# Nanobody substitutions against an Alistipes DUF4377 protein

A phenylalanine on a loop of the target, flanked by a valine and an asparagine, is the landmark of this site. The target is a DUF4377 domain-containing protein from Alistipes, possibly just one domain of it, and the binder is a 117-residue nanobody. Every structure and outcome described here was computed rather than measured.

Target sequence: MKRILILCSTLIALAFASCARDEERVELWTVASEMGIAHGVFNLQPALMIRTDESAAWRPMFDNIEGFTYEPGYEYRIRVRINPVAEPMADAPSSKYALVELYEKRPASSNIPTEYYPEFTMEVGPSFSHVDGVDYLSVRLPDYGVVTEWQPWPWPIDGFDYEEGHIYRLRIGTSVTPAPEEPGRFVVKYTMLELLDVTDAQL

Starting nanobody: QVQLVESGGGLVQSGDSLRLSCTASGRTFSLPVLGWYRQAPGKRRELVADIPFESGTAYADSVKGRFTISRDNTKDTVYLQMNSLKPEDTAVYYCNAMDIDTQYAYWGKGTQVTVSS

Folding the sequences together gives this model.
Amino acid sequence: MKRILILCSTLIALAFASCARDEERVELWTVASEMGIAHGVFNLQPALMIRTDESAAWRPMFDNIEGFTYEPGYEYRIRVRINPVAEPMADAPSSKYALVELYEKRPASSNIPTEYYPEFTMEVGPSFSHVDGVDYLSVRLPDYGVVTEWQPWPWPIDGFDYEEGHIYRLRIGTSVTPAPEEPGRFVVKYTMLELLDVTDAQL
Amino acid sequence: QVQLVESGGGLVQSGDSLRLSCTASGRTFSLPVLGWYRQAPGKRRELVADIPFESGTAYADSVKGRFTISRDNTKDTVYLQMNSLKPEDTAVYYCNAMDIDTQYAYWGKGTQVTVSS
Repeated sequence: MKRILILCSTLIALAFASCARDEERVELWTVASEMGIAHGVFNLQPALMIRTDESAAWRPMFDNIEGFTYEPGYEYRIRVRINPVAEPMADAPSSKYALVELYEKRPASSNIPTEYYPEFTMEVGPSFSHVDGVDYLSVRLPDYGVVTEWQPWPWPIDGFDYEEGHIYRLRIGTSVTPAPEEPGRFVVKYTMLELLDVTDAQL
Repeated sequence: QVQLVESGGGLVQSGDSLRLSCTASGRTFSLPVLGWYRQAPGKRRELVADIPFESGTAYADSVKGRFTISRDNTKDTVYLQMNSLKPEDTAVYYCNAMDIDTQYAYWGKGTQVTVSS
């Protein structure tokens, strides 16, 4: 501290770059033993769950941490370098994250809040949506008041057997599962928790 | 490789409008889920709006009634019309696209929106 400031004042001409405070920094993060699911209605994504001190709430992390390989079931304590963009780019500032040190990896259950595993009601329509020659379930999401038109739903719904000609109401749950054929990547899995109603569309 | 390029950011006054655009190039998957996110200084990245392939939209509560997301699939472009801008809307705005088959997500580099009071 005070001695660094004295050095900066004595080396004005040649030391401007060396007197600058370190713009990049290293933070200590705890990474939860479970991933959460965050953001959008149609764009749910797995996220690492992190906190920067033991009293903080878990928060989702969407950016990649270079050099970090995540395995569920373990809490991690890591040092992460946060690098601002060195080259100026108009309207596109970014931070890059890189693993500096993994100094703890222990089996744990972090108890991520249930809000990070959305449950929602889905209505499934009586006919497929055809998009670019592919058939998708047609859905509405009544819990999200702005999704009032039938939309293609492209993801499997585990436990649901669809037949055309009916309108279904389902309770859907979400979880994070490893992506097939891609080590270290994760995807959202959609599961029918309950069949709420089936109505014949030809009544 | 998929590249997302945002444009339309800038400095405006409270009450003004802006229109953001995001164009995808190099896309090899058929049905993207498209969205806009934002990150204010010292804040976490948050949803602004997302839109599936054809229609249907979801909005953050803080932007409902002021912002409108839309897409033009013939141009692989998603738009965000931002009306009645407030200083709290100041952020870097990011475009997002998700490959439906793999759930792989792509992010743009962002465009700055600054709303002065």

Numbering runs sequentially along each chain, not by an antibody scheme. In the starting model, the target's F42 lay against binder V33 and P52, while CDR3 reached target W155 and the stretch from R185 to V188. Each variant carried one binder substitution and was compared with the best design so far.

## M98→F

M98, in CDR3, rested against target N43 and Q45. With phenylalanine there, the design came out behind in the prediction and was dropped. The model could not place it on the target with confidence, so no new contacts could be read. A rigid ring may fit poorly where flexible methionine can bend.

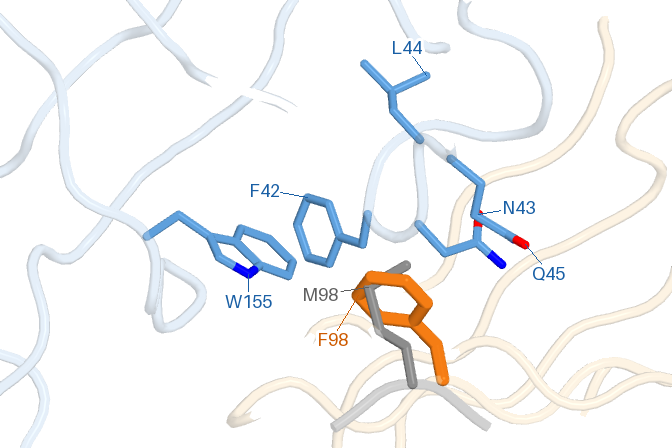
M98→F near target F42, N43, Q45 and W155, with the old side chain gray, the new one orange and target residues blue. Dashes in these pictures mark polar contacts in a single prediction; the text goes by what most predictions agree on, which may be fewer bonds.

## P32→Y

P32, in CDR1, made no consistent contact with the target. Tyrosine was predicted to be helpful and was carried forward. It made no consistent contact either, although binder R44 gained a hydrogen bond to target Y116 and binder Y37 left target H39. The contacts do not explain the gain, which might reflect a change in loop shape.

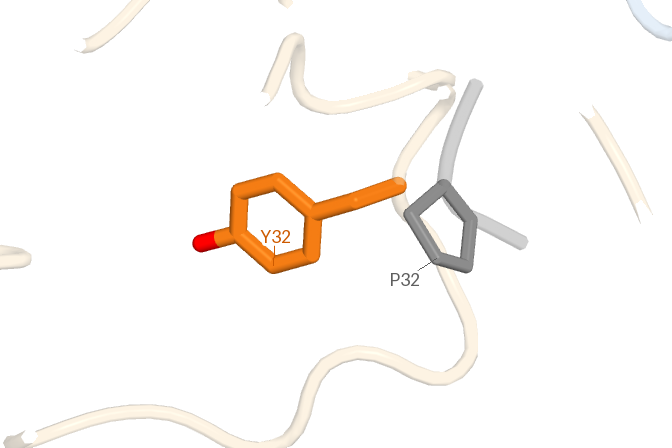
P32→Y, with no target residue close enough to be drawn.

## S30→A

S30, also in CDR1, only grazed target D132. Alanine was predicted to be harmless but brought no advantage, so serine stayed. The faint contact disappeared, suggesting that the hydroxyl contributed little.

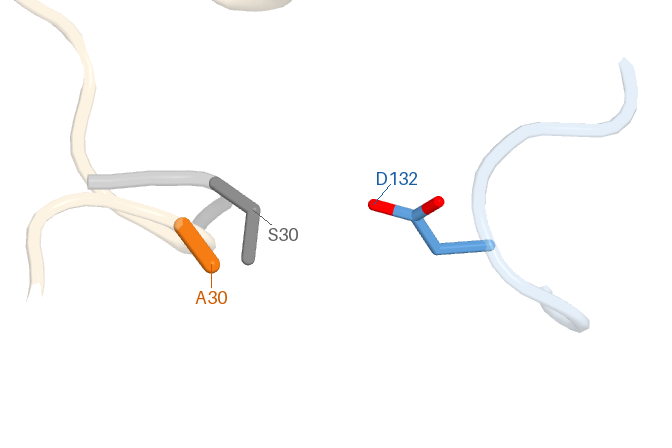
S30→A beside target D132.

## N96→S

N96, at the base of CDR3, hydrogen-bonded to target N43 and Q45. Shortening it to serine left the prediction about level, and the variant was not adopted. S96 reached only N43, and binder Y104 lost a hydrogen bond to target E182. The link to Q45 appeared dispensable.

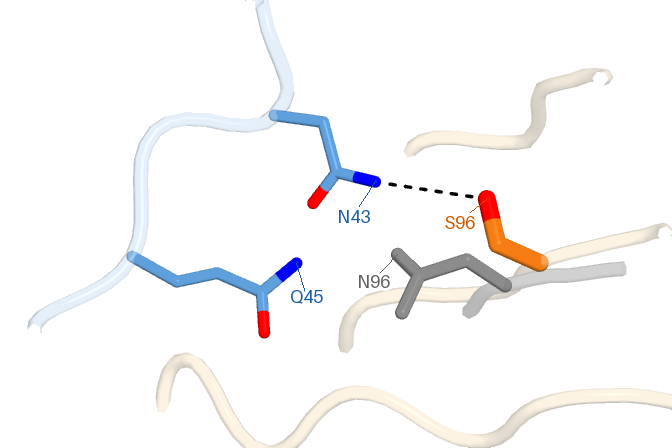
N96→S with target N43 and Q45.

## P52→L

P52, in CDR2, lay against target F42. With leucine, the modelled interface improved greatly, and this became the best design so far, alongside P32→Y.

L52 kept F42 and also reached target P154 and W155. The longer aliphatic side chain probably filled a hydrophobic space among these rings that proline had left open. Farther away, binder R44 gained a salt bridge to target E115 and binder K109 met target A90, while binder Q103 lost contact with W155.

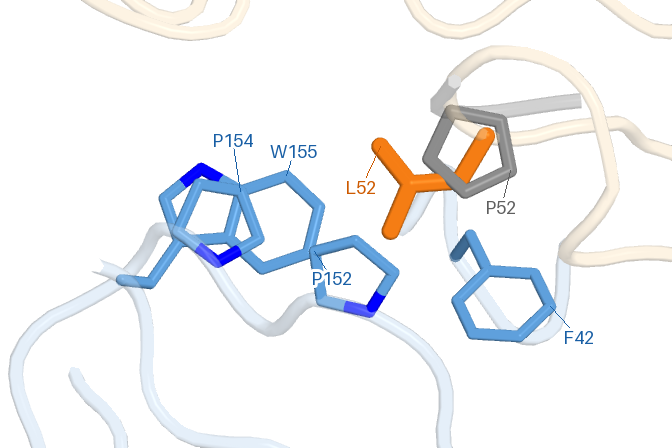
P52→L among target F42, P152, P154 and W155.

## V33→F

V33, in CDR1, nestled against target F42, N43 and W155. The phenylalanine variant was far less likely to bind, by the model, and was discarded. F33 touched N43, P154 and W155 but not F42, and binder L52 lost its hold on P154 and W155. The ring seems to have competed for the space that leucine had filled.

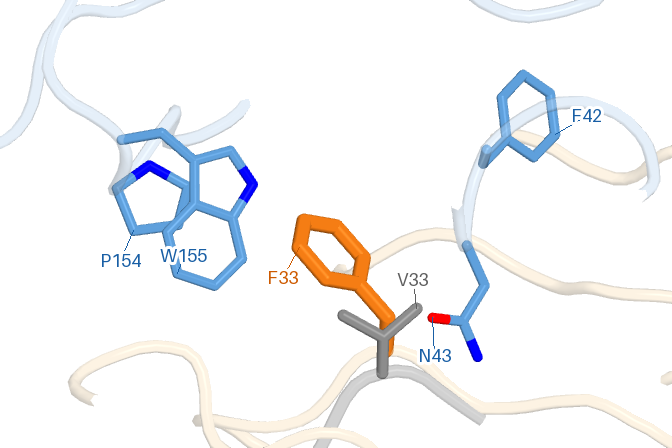
V33→F among target F42, N43, P154 and W155.

## G35→E

G35, in CDR1, made only glancing contact with target N43. The modelled interface deteriorated sharply with glutamate, so glycine remained. E35 lay against N43 and hydrogen-bonded to it, but binder D50 lost its bond to the N43 backbone, and binder R44 lost target E115 and Y116. Crowding another carboxylate in near D50 probably cost more than the new bond returned.

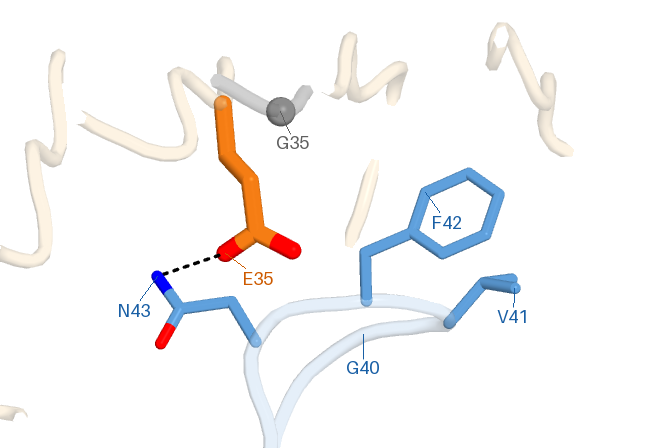
G35→E facing target G40, V41, F42 and N43.

## I100→F

I100, in CDR3, leaned on target P154 and W155, and its backbone hydrogen-bonded to W155. Phenylalanine made no real difference to the prediction and was not kept. It preserved those contacts and added target Y136, but binder S55 lost its bond to target Q151. Binder R44 also traded E115 and Y116 for the like-charged target R59, so gains and losses may have cancelled.

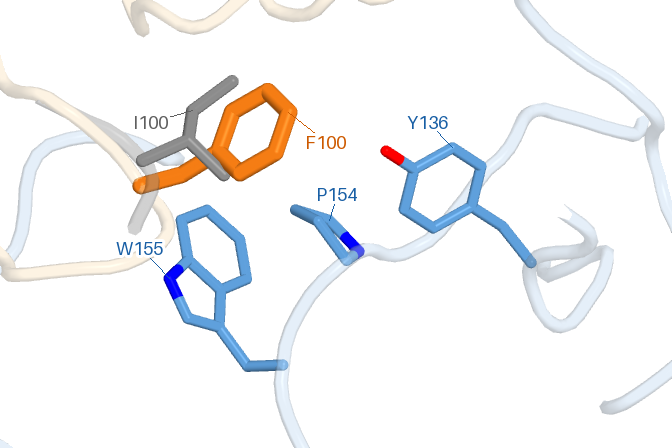
I100→F with target Y136, P154 and W155.

## Y104→W

Y104, in CDR3, hydrogen-bonded to target E182 and lay along target R185. Tryptophan came out about even in the prediction, and tyrosine stayed. W104 still rested on R185 but made no bond to E182. Either aromatic face could apparently serve against the arginine.

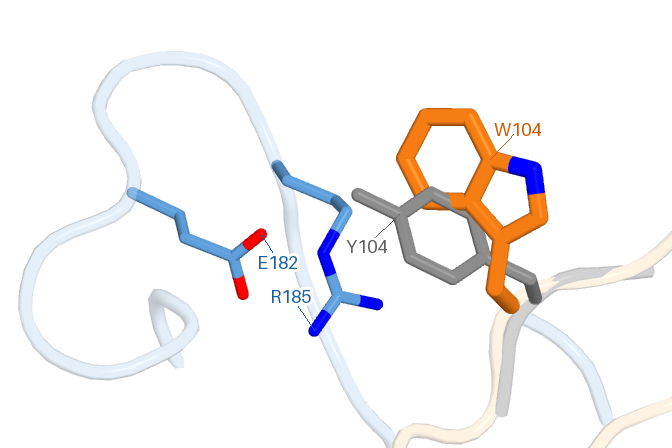
Y104→W with target E182 and R185.

## N96→E

Here glutamate replaced the asparagine that bonded to target N43 and Q45. The charge was predicted to be harmless, though no benefit, and was not carried forward. E96 bonded to both partners, plausibly by accepting hydrogen bonds from their amides, while binder A105 lost contact with Q45.

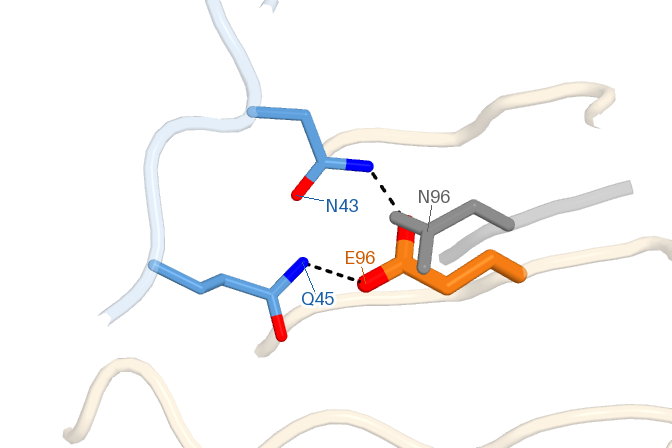
N96→E with target N43 and Q45.

## N96→Q

Glutamine lengthened N96, the partner of target N43 and Q45, while preserving its amide. The modelled interface neither improved nor deteriorated appreciably, so asparagine remained. Q96 made the same bonds, and binder A105 again left Q45. The position seemed to have room for the extra methylene.

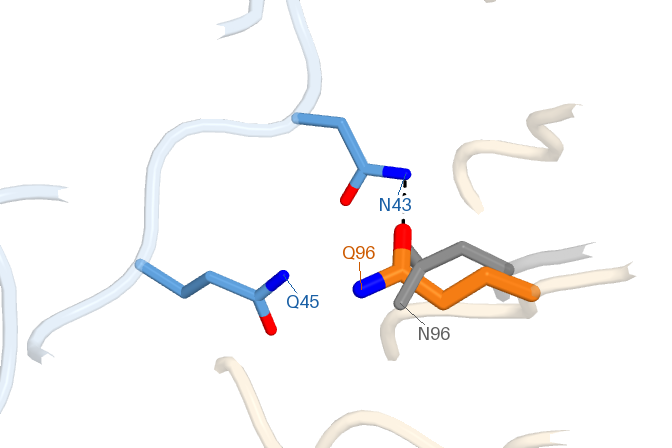
N96→Q with target N43 and Q45.

## D50→V

D50, in CDR2, hydrogen-bonded to the backbone of target V41, F42 and N43 and touched the last two. Valine was predicted to be harmful and was rejected. V50 sat against V41 and F42 without any of those bonds, and binder A58 lost V41. Nonpolar contact apparently could not replace a carboxylate holding the loop's backbone.

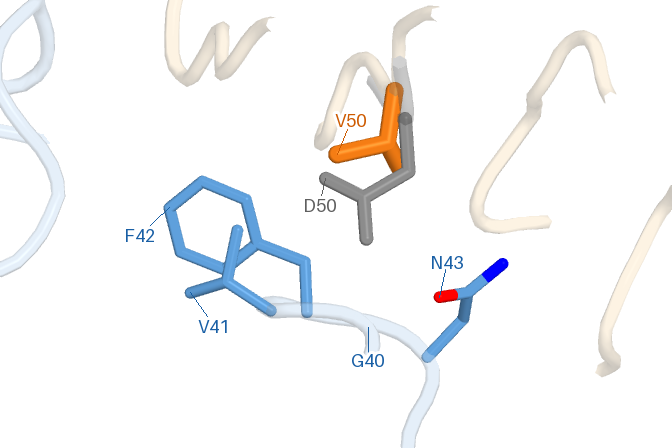
D50→V against target G40, V41, F42 and N43.

## G56→F

G56, in CDR2, hydrogen-bonded to target Q151 through its backbone. The phenylalanine variant came out ahead in the prediction and became the best design so far, retaining P32→Y and P52→L.

F56 spread over target F42, V139, L141 and Q151, probably covering a largely hydrophobic patch that glycine had left bare. This seems to have outweighed the loss of several hydrogen bonds, including its own to Q151, binder D50's to the N43 backbone and binder N96's to Q45.

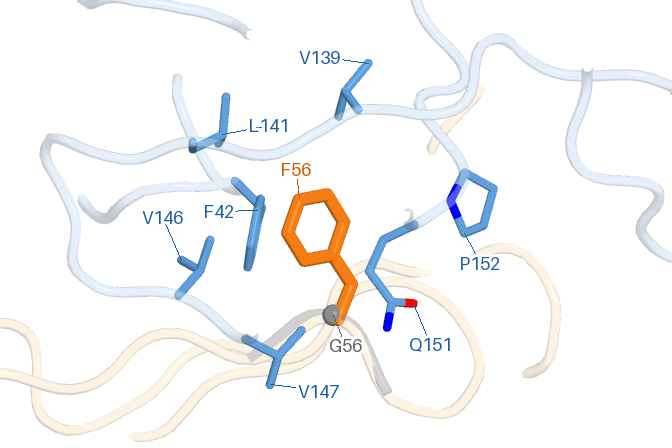
G56→F among target F42, V139, L141, V146, V147, Q151 and P152.

## S55→T

S55, in CDR2, hydrogen-bonded to target Q151. Threonine left the modelled interface about as good as before and was not adopted. T55 kept the bond, and binder D50 regained the N43 backbone. The added methyl seemed to be tolerated without contributing much.

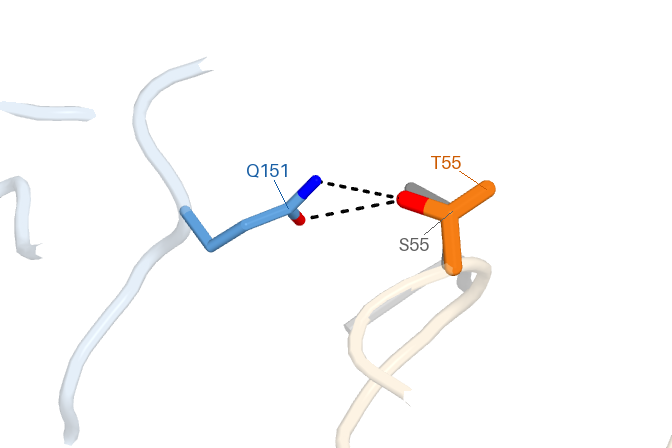
S55→T beside target Q151.

## D50→S

D50 now bonded to the backbone of target V41 and F42 and touched F42. With serine, the design was less likely to bind, by the model, so aspartate stayed. S50 merely brushed the loop, while binder Y37 lost target G40 and binder S55 lost Q151. Together with the valine result, this suggested a need for aspartate's reach and hydrogen-bond acceptors, which a small hydroxyl could not supply.

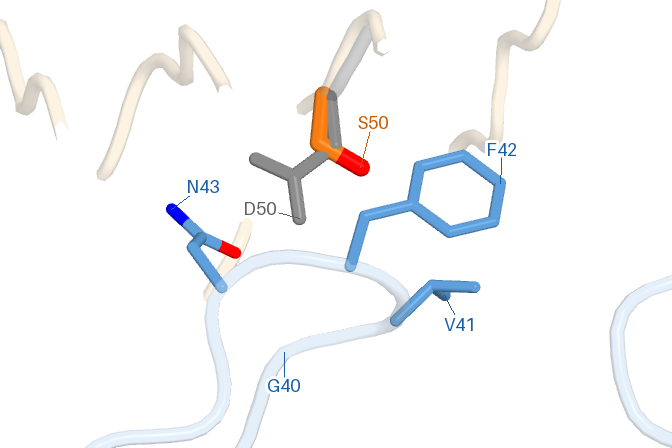
D50→S facing target G40, V41, F42 and N43.

## N96→V

At this stage N96 hydrogen-bonded only to target N43. Valine was predicted to be neutral and was not kept. V96 rested against N43 without bonding, and binder D50 recovered the N43 backbone. Since serine, glutamate and glutamine had also changed little, hydrogen bonding from this position appeared optional.

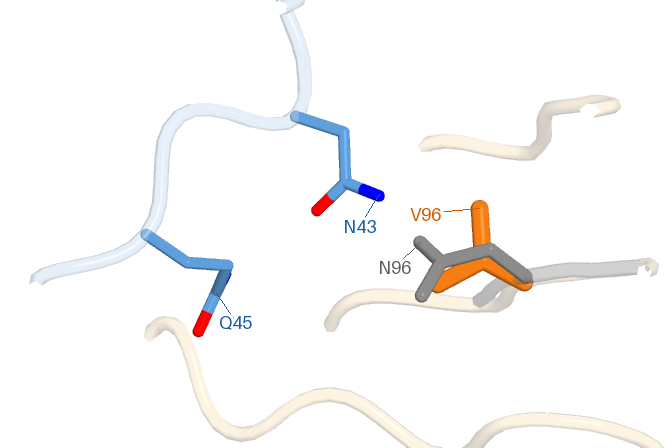
N96→V with target N43 and Q45.

## The resulting design and the target's preferences

The best design overall carried P32→Y/P52→L/G56→F. It came out far ahead of the start in the prediction, with a confidently modelled interface.

Final nanobody: QVQLVESGGGLVQSGDSLRLSCTASGRTFSLYVLGWYRQAPGKRRELVADILFESFTAYADSVKGRFTISRDNTKDTVYLQMNSLKPEDTAVYYCNAMDIDTQYAYWGKGTQVTVSS

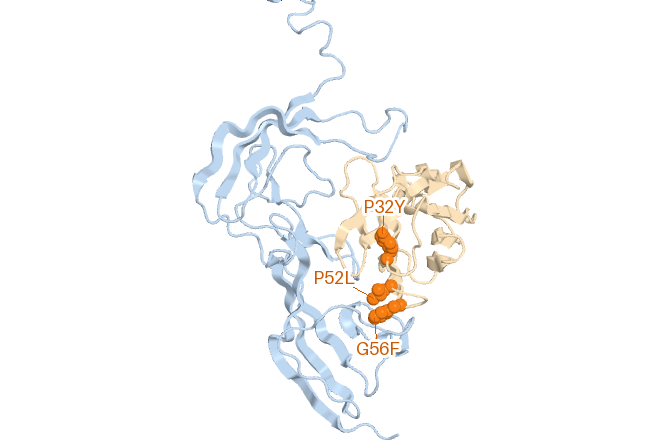
The whole final complex, with the target pale blue, the binder pale orange and side chains that differ from the start as orange spheres.

The predictions favor surrounding target F42 with well-fitted hydrophobic side chains: a small valine at binder position 33, a leucine at 52 reaching target P154 and W155, and a phenylalanine at 56 covering target V139 and L141. They also favor aspartate at 50 to hold the backbone of target V41 and F42, and tyrosine over proline at 32, for reasons the contacts leave open.

In CDR3, the models accepted isoleucine or phenylalanine at 100 against target P154 and W155, and tyrosine or tryptophan at 104 against target R185. Binder position 96 tolerated varied chemistry, 55 took either small hydroxyl side chain, and 30 could do without its hydroxyl.

The changes to avoid, by these predictions, are phenylalanine at 33 or 98, glutamate in place of G35, and valine or serine in place of D50. Added bulk seemed to pay where it covered unused hydrophobic surface, and to cost where it crowded the binder's existing hold on the target's F42 and N43 loop.